# Single-residue edits to a minibinder against a Hint domain-containing protein

The starting design is a 91-residue minibinder modelled against a largely loop-lined surface of a Hint domain-containing protein from Bacillota.

Target sequence: MTTTMKCFVAGTLVLTASGLVAIENIKPGDMVYAADAETLEVSTKQVLETYIRETSSLVHLTINGENIISTYDHPYYVKDKGFVSAEALWIGAELIDKNGNVVLVKQLYRENLGDESVKVYNFQVEDYHTYFVSEYCILVHNAGDLYSRPSGYRKGVRDKTWNEAKASSPDGVVRDPKTGRPIDFNEPWDMGHKPGYEFRKHKISAKQRGISRKQFLDEHNDYTHYRPELPSSNRSHTCEDLTDFYLGD

Starting binder sequence: MDEEFVEELRRRGYRPVEDDEVPIEIMDRAANQLADLSQYELDAVFVKDGGINAIVYEDVRGKEYYFVFRNGEKILSRADREEFEEVLEEL

Predicted structure:
Amino acid sequence: MTTTMKCFVAGTLVLTASGLVAIENIKPGDMVYAADAETLEVSTKQVLETYIRETSSLVHLTINGENIISTYDHPYYVKDKGFVSAEALWIGAELIDKNGNVVLVKQLYRENLGDESVKVYNFQVEDYHTYFVSEYCILVHNAGDLYSRPSGYRKGVRDKTWNEAKASSPDGVVRDPKTGRPIDFNEPWDMGHKPGYEFRKHKISAKQRGISRKQFLDEHNDYTHYRPELPSSNRSHTCEDLTDFYLGD
Amino acid sequence: MDEEFVEELRRRGYRPVEDDEVPIEIMDRAANQLADLSQYELDAVFVKDGGINAIVYEDVRGKEYYFVFRNGEKILSRADREEFEEVLEEL
């Protein structure tokens, strides 16, 4: 299963510095209460980025008569066990509120919407990567940035990028696009983004299209989006491209 | 990574998976230990029952770097194969 959804339905209350706010109304710059997952120390932290997804599969859990509805993979903090995904929870699981008090899971069930879907929401929290949901202020983990910079390139992608550049060179010499200097395959060289394929543009496009992490990674690993560059040329960036138009979708 | 070692890992319960099958947070934590991500390739990703994730990167010279997490807890970081093999005996 290709899945890092980690979201809540609209109407889910989030404990902010200004009180309880429905999750769909959270915006970057808002201050939310968060706990350090190791110490459980609570303080306010900044919302860095917000996410909206769609899902047809939900988990309902009930605490003190309130329903909390999330994606199946959403992590809840369980006393003495750490974060446990919604689907792995059990009746009687001991969730923790903002004061460290136990709140028991009373009911759990999965809902499948069939051909329909609903919008679901999450956001990234500075430092602690946690926040509190519901009027009972239950500790949960935020999802990682769905479109965070991938953790490298899949095996073979660099070789294919090199081979494409070599094949398209009239004399068979791979050259740095910025300086014209030859690049030696056996010396350090970078996977430079071709114009229009920059990571920033890719991330904006991915958010607008609402694509899965899998599709984002597949696109990131398309070797035709890159060209070899000398590290000095690739890393000496001095200008920002102000357009948001991504060519790789 | 050589096919013989992959088969050994399979015998020990490690399943090769796609990079999107491991939580983004885990992949990010491994990637954050690689100072120049453009100089590495993701060689392999594994899951094993018990909440275990293993992530293997290879640099341009073919050197392997192993990361192991258990239920989100870091067990190994930037380890070589010998260190990883020692963990296989424990997990």
């Amino acid at each position: 299963m290709t899945t890092t959804m980690k979201c809540f339905v609209a109407g889910t209350l989030v404990l902010t510095a200004s009180g309880l706010v429905a999750i769909e109304n959270i915006k970057p710059g808002d201050m939310v209460y968060a706990a350090d997952a190791e110490t459980l120390e609570v303080s306010t932290k900044q919302v860095l980025e917000t996410y909206i997804r769609e899902t047809s599969s939900l988990v309902h859990l009930t605490i003190n008569g309130e329903n909390i509805i999330s994606t199946y993979d959403h992590p809840y903090y369980v006393k003495d066990k750490g974060f446990v995904s919604a689907e792995a929870l059990w009746i009687g699981a001991e969730l923790i509120d903002k004061n460290g008090n136990v709140v028991l899971v009373k009911q759990l069930y999965r809902e499948n919407l069939g051909d329909e879907s609903v919008k679901v929401y999450n956001f990234q929290v500075e430092d602690y990567h946690t926040y509190f949901v519901s009027e009972y202020c239950i500790l949960v983990h935020n999802a990682g940035d769905l479109y965070s910079r991938p953790s490298g390139y899949r095996k073979g992608v660099r070789d294919k990028t090199w081979n494409e550049a070599k094949a398209s060179s009239p004399d068979g010499v791979v050259r740095d696009p910025k300086t014209g200097r030859p690049i030696d395959f056996n010396e350090p060289w970078d996977m430079g983004h071709k114009p229009g394929y920059e990571f920033r543009k890719h991330k904006i496009s991915a958010k607008q299209r609402g694509i899965s992490r899998k599709q984002f990674l597949d696109e990131h690993n398309d070797y035709t989006h890159y060209r070899p560059e000398l590290p000095s040329s690739n890393r000496s960036h001095t200008c920002e491209d102000l357009t948001d138009f991504y060519l790789g979708d | 990574m050589d096919e013989e070692f992959v088969e050994e890992l399979r015998r020990r319960g490690y399943r090769p998976v796609e990079d999107d099958e491991v939580p983004i947070e885990i992949m990010d934590r491994a990637a954050n230990q690689l100072a120049d991500l453009s100089q590495y390739e993701l060689d392999a990703v594994f899951v094993k029952d018990g909440g275990i994730n293993a992530i293997v990167y290879e640099d341009v010279r073919g050197k392997e770097y192993y990361f192991v997490f258990r239920n989100g807890e870091k067990i190994l970081s930037r380890a070589d194969r010998e260190e990883f093999e020692e963990v296989l005996e424990e997990l």

The binder's first strand runs along the target's S151–R158 segment, with binder L42 pairing backbone to backbone with target Y153 and K155. The preceding binder loop reaches target W189, D190 and R235, while the second helix meets target S148, S151 and R213. All structures and binding effects described here are computational estimates, and only experiments could confirm them.

Step 1. The binder edit Q39E reduces predicted binding relative to the starting design. In the loop before the first strand, Q39 hydrogen-bonds to target D190 and the W189 backbone. Glutamate keeps the backbone bond and adds a salt bridge to target R158, but gives up D190, while binder A31 and L37 lose their packing against target S151. These losses appear to outweigh the new charge pair, and the starting design remains the current lead.

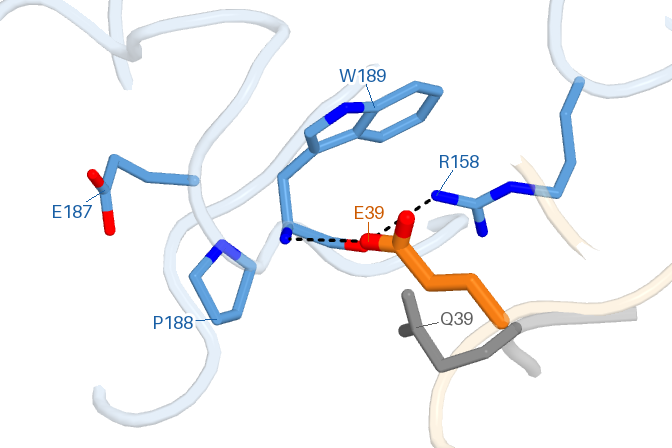
Q39E near target R158, P188 and W189, with the old side chain in gray, the new one in orange and target residues in blue. In every panel, a dashed line is a polar contact in that particular model; the text goes by what most predictions agree on, which may be fewer bonds.

Step 2. With E41Y, predicted affinity falls. On the first strand, E41 lies against target R154, K155 and R158 and hydrogen-bonds to the backbone of G156, V157 and R158. The tyrosine variant cannot be placed reliably, so its contacts are unknown; the ring may be too bulky for this site. The edit is dropped.

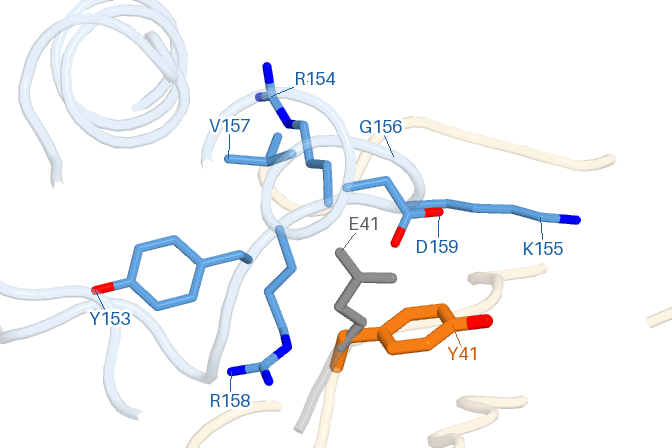
E41Y beside the target segment from Y153 to D159.

Step 3. D28E improves predicted binding and becomes the current lead. Either acid at this second-helix position hydrogen-bonds to target S148. Elsewhere, binder E18 gains a salt bridge to target K214, and binder I24 loses contact with target T4. The longer side chain may reach S148 more comfortably, although the contacts do not establish the cause.

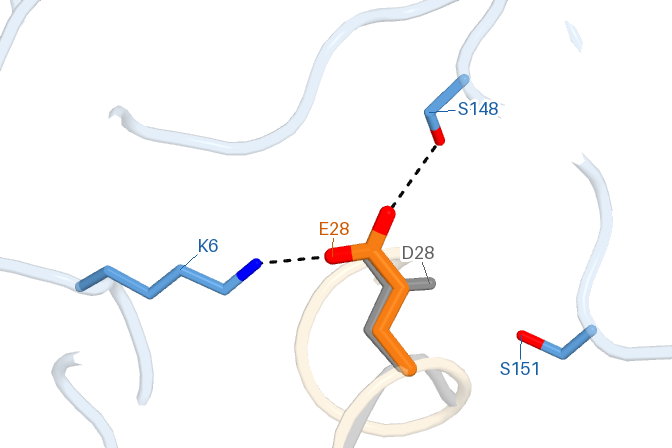
D28E with target K6, S148 and S151.

Step 4. D20Y leaves predicted binding essentially unchanged. In the loop before the second helix, D20 rests against target R213 and K214, whereas tyrosine retains only K214. Binder S38 and Q39 gain contacts with target R235 and P188, respectively, but salt bridges from binder E18 to target K214 and binder E58 to target K155 disappear. Gains and losses may cancel, and D20 stays.

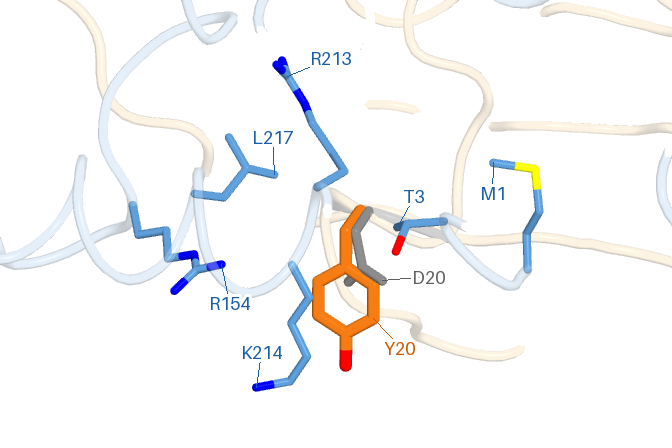
D20Y near target R154, R213, K214 and L217.

Step 5. With L42I, predicted affinity rises. This strand position keeps its backbone hydrogen bonds to target Y153 and K155, and isoleucine adds packing against G152. Binder E28 also gains a backbone hydrogen bond to target S151, and binder Q39 meets target P188, although binder E18 loses its salt bridge. Beta-branched residues favor strand conformations, so isoleucine plausibly steadies the pairing while filling space beside the glycine. The current lead now carries D28E/L42I.

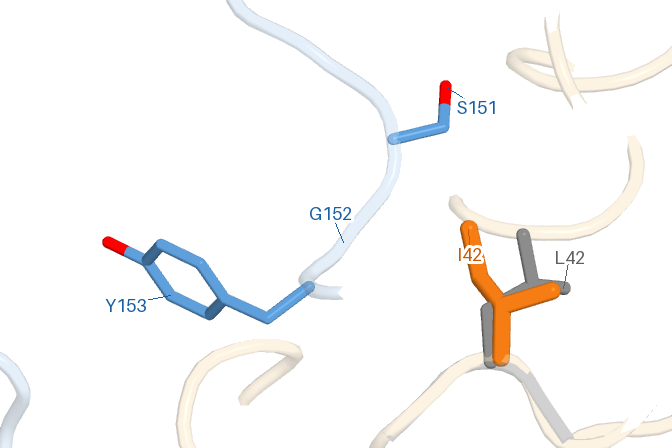
L42I alongside target S151, G152 and Y153.

Step 6. D20Y, now made on D28E/L42I, leaves computed binding about level. The pose shifts and binder D19 regains contact with target L217, but tyrosine simply lies against target K214 as aspartate does. The ring seems to offer no advantage in either background and is not retained.

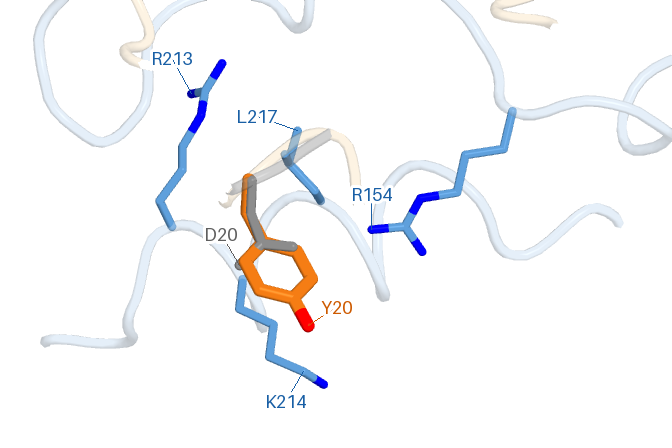
D20Y with target R154, R213, K214 and L217.

Step 7. Predicted affinity holds steady with E41Q. Glutamine keeps contact with target K155 and the hydrogen bond to the G156 backbone, but loses the bonds to V157 and R158. Binder I42 adds packing against target Y153. The glutamate's charge and wider bonding network therefore appear dispensable, though the current lead keeps E41.

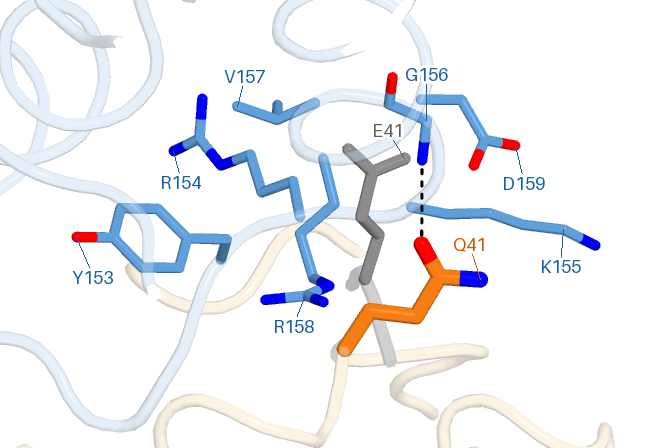
E41Q beside target K155, G156, V157 and R158.

Step 8. Q39H is expected to reduce affinity. Histidine preserves contact with target P188 and the W189 backbone and also touches R158, but lacks glutamine's hydrogen bond to D190. The pose shifts, and binder E28 and L37 lose their contacts with target S151. As in step 1, losing D190 accompanies a looser fit at S151, suggesting that glutamine helps position the loop. Q39 is kept.

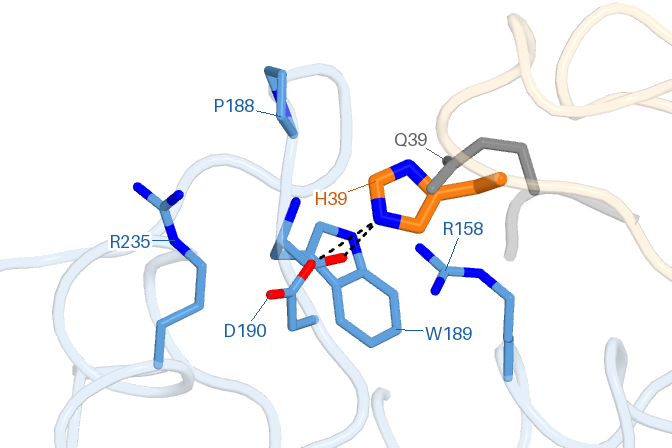
Q39H among target R158, P188, W189 and D190.

Step 9. E41T leaves predicted binding unchanged. In a shifted pose, threonine touches only target R158 and makes none of glutamate's hydrogen bonds to the target backbone. Together with the glutamine result, this suggests that tyrosine's penalty comes from its size or shape more than from lost bonds. The edit is not carried forward.

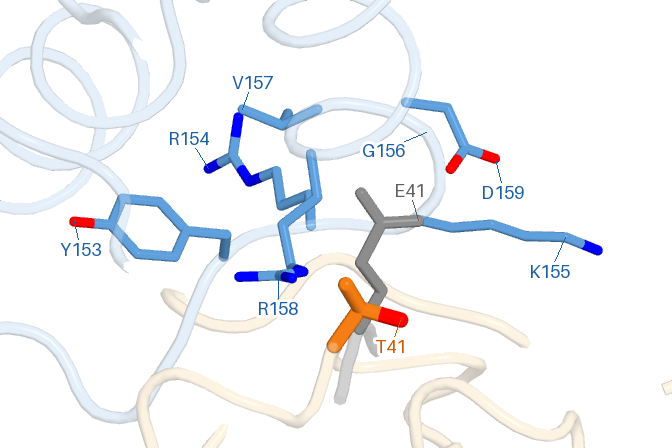
E41T next to target residues Y153 through D159.

Step 10. Computed binding goes down when Q39E is made on D28E/L42I. Glutamate again forms a salt bridge to target R158, but the hydrogen bond to target D190 gives way to a close approach of negative charges. Binder E28 and L37 also lose their contacts with target S151. Glutamine's amide can donate a hydrogen bond to aspartate, whereas a charged carboxylate cannot, which probably contributes to the decline. The edit is dropped.

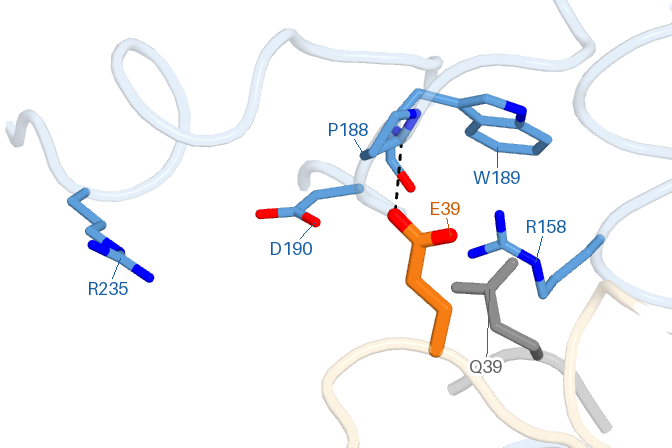
Q39E among target R158, W189, D190 and R235.

Step 11. With I24V, predicted affinity falls. Both side chains sit against target R213 from the second helix, so the contacts do not explain the difference. The smaller valine may fill the space less completely. The current lead retains I24.

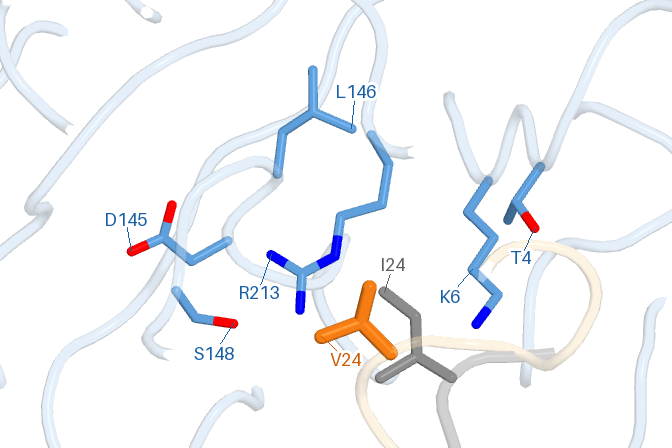
I24V near target K6, L146, S148 and R213.

Step 12. D43E makes no appreciable difference to computed binding. Either acid at this strand position forms a salt bridge with target K155, and glutamate adds some packing against it. The flexible lysine presumably accommodates both lengths, and D43 stays.

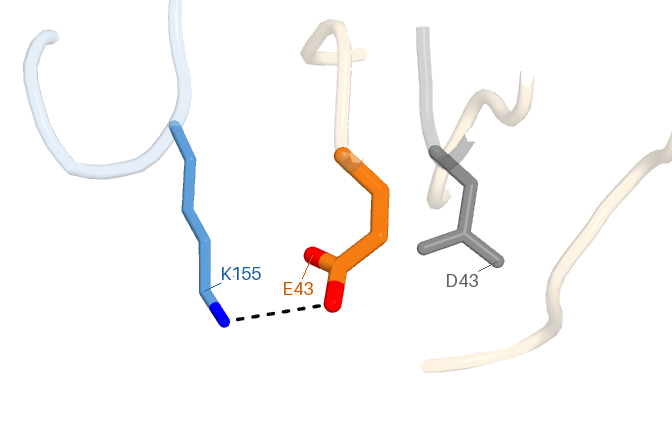
D43E beside target K155.

Step 13. Predicted binding is unchanged by E28K. Lysine loses the hydrogen bond to target S148 but keeps the backbone bond to S151. Neither negative charge nor the S148 bond thus seems essential here; the gain in step 3 may instead reflect that glutamate, like lysine, suits a helix better than aspartate does. E28 remains in the current lead.

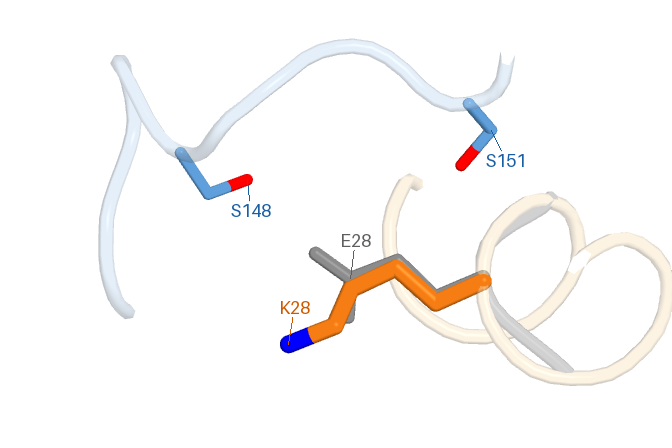
E28K with target S148 and S151.

Step 14. E18Q leaves predicted affinity about the same. The loop glutamate only grazes target R154, whereas glutamine hydrogen-bonds to it, and binder D20 gains a salt bridge to the same arginine. Binder D19 already pairs with R154, so additional partners may add little. The edit is not retained.

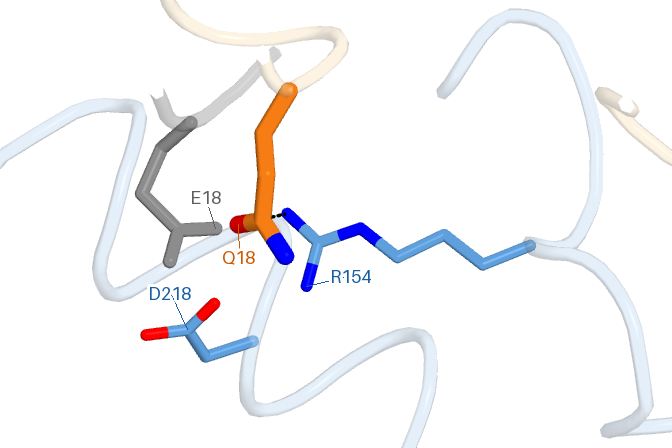
E18Q near target R154 and D218.

Step 15. With N71G, computed binding stays level. Neither residue at this loop position makes persistent contact with the target, consistent with the neutral outcome. Binder E18 moves near the like-charged target D218 without evident cost, and N71 stays.

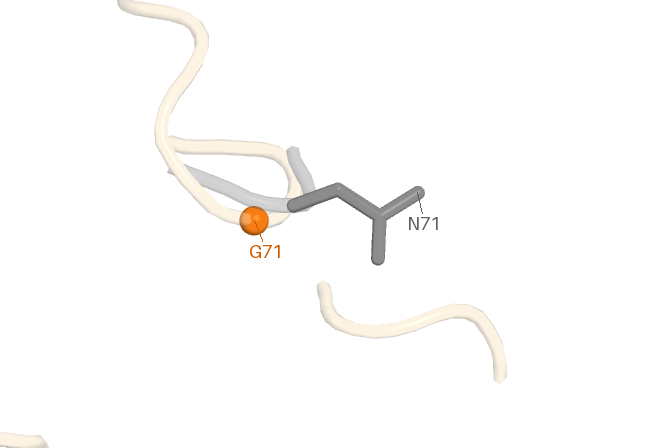
N71G, with no target residue close enough to be drawn.

The best design overall is D28E/L42I. Its predicted binding is greatly improved over the starting design, and its interface is modelled with confidence.

Final binder sequence: MDEEFVEELRRRGYRPVEDDEVPIEIMERAANQLADLSQYEIDAVFVKDGGINAIVYEDVRGKEYYFVFRNGEKILSRADREEFEEVLEEL

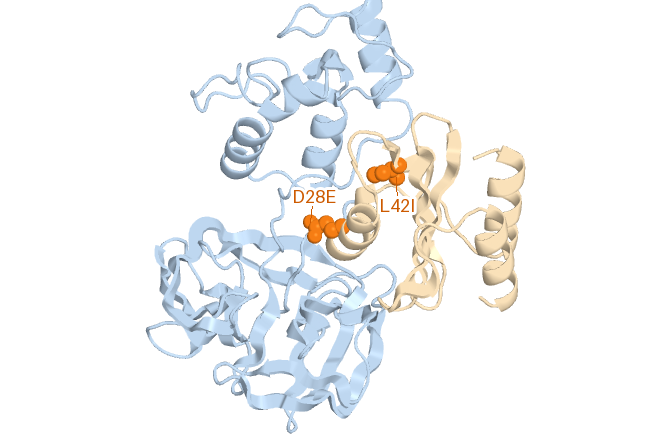
The final complex, with the target in pale blue, the binder in pale orange and the D28E/L42I side chains as orange spheres.

For this target, the predictions favor a binder strand paired with the backbone of target Y153 and K155, with isoleucine at binder position 42 covering target G152. They favor glutamine at binder position 39, where it links target D190 and the W189 backbone. On the binder's second helix, isoleucine is preferred at 24, against target R213, and a long, helix-compatible residue at 28, where glutamate improves on aspartate and lysine does about as well. Binder position 43 accepts either acid opposite target K155, and position 41 accepts glutamate, glutamine or threonine, while the edits tried at 18, 20 and 71 make little difference. The predictions disfavor tyrosine at 41, valine at 24, and histidine or glutamate at 39, even though that glutamate gains a salt bridge.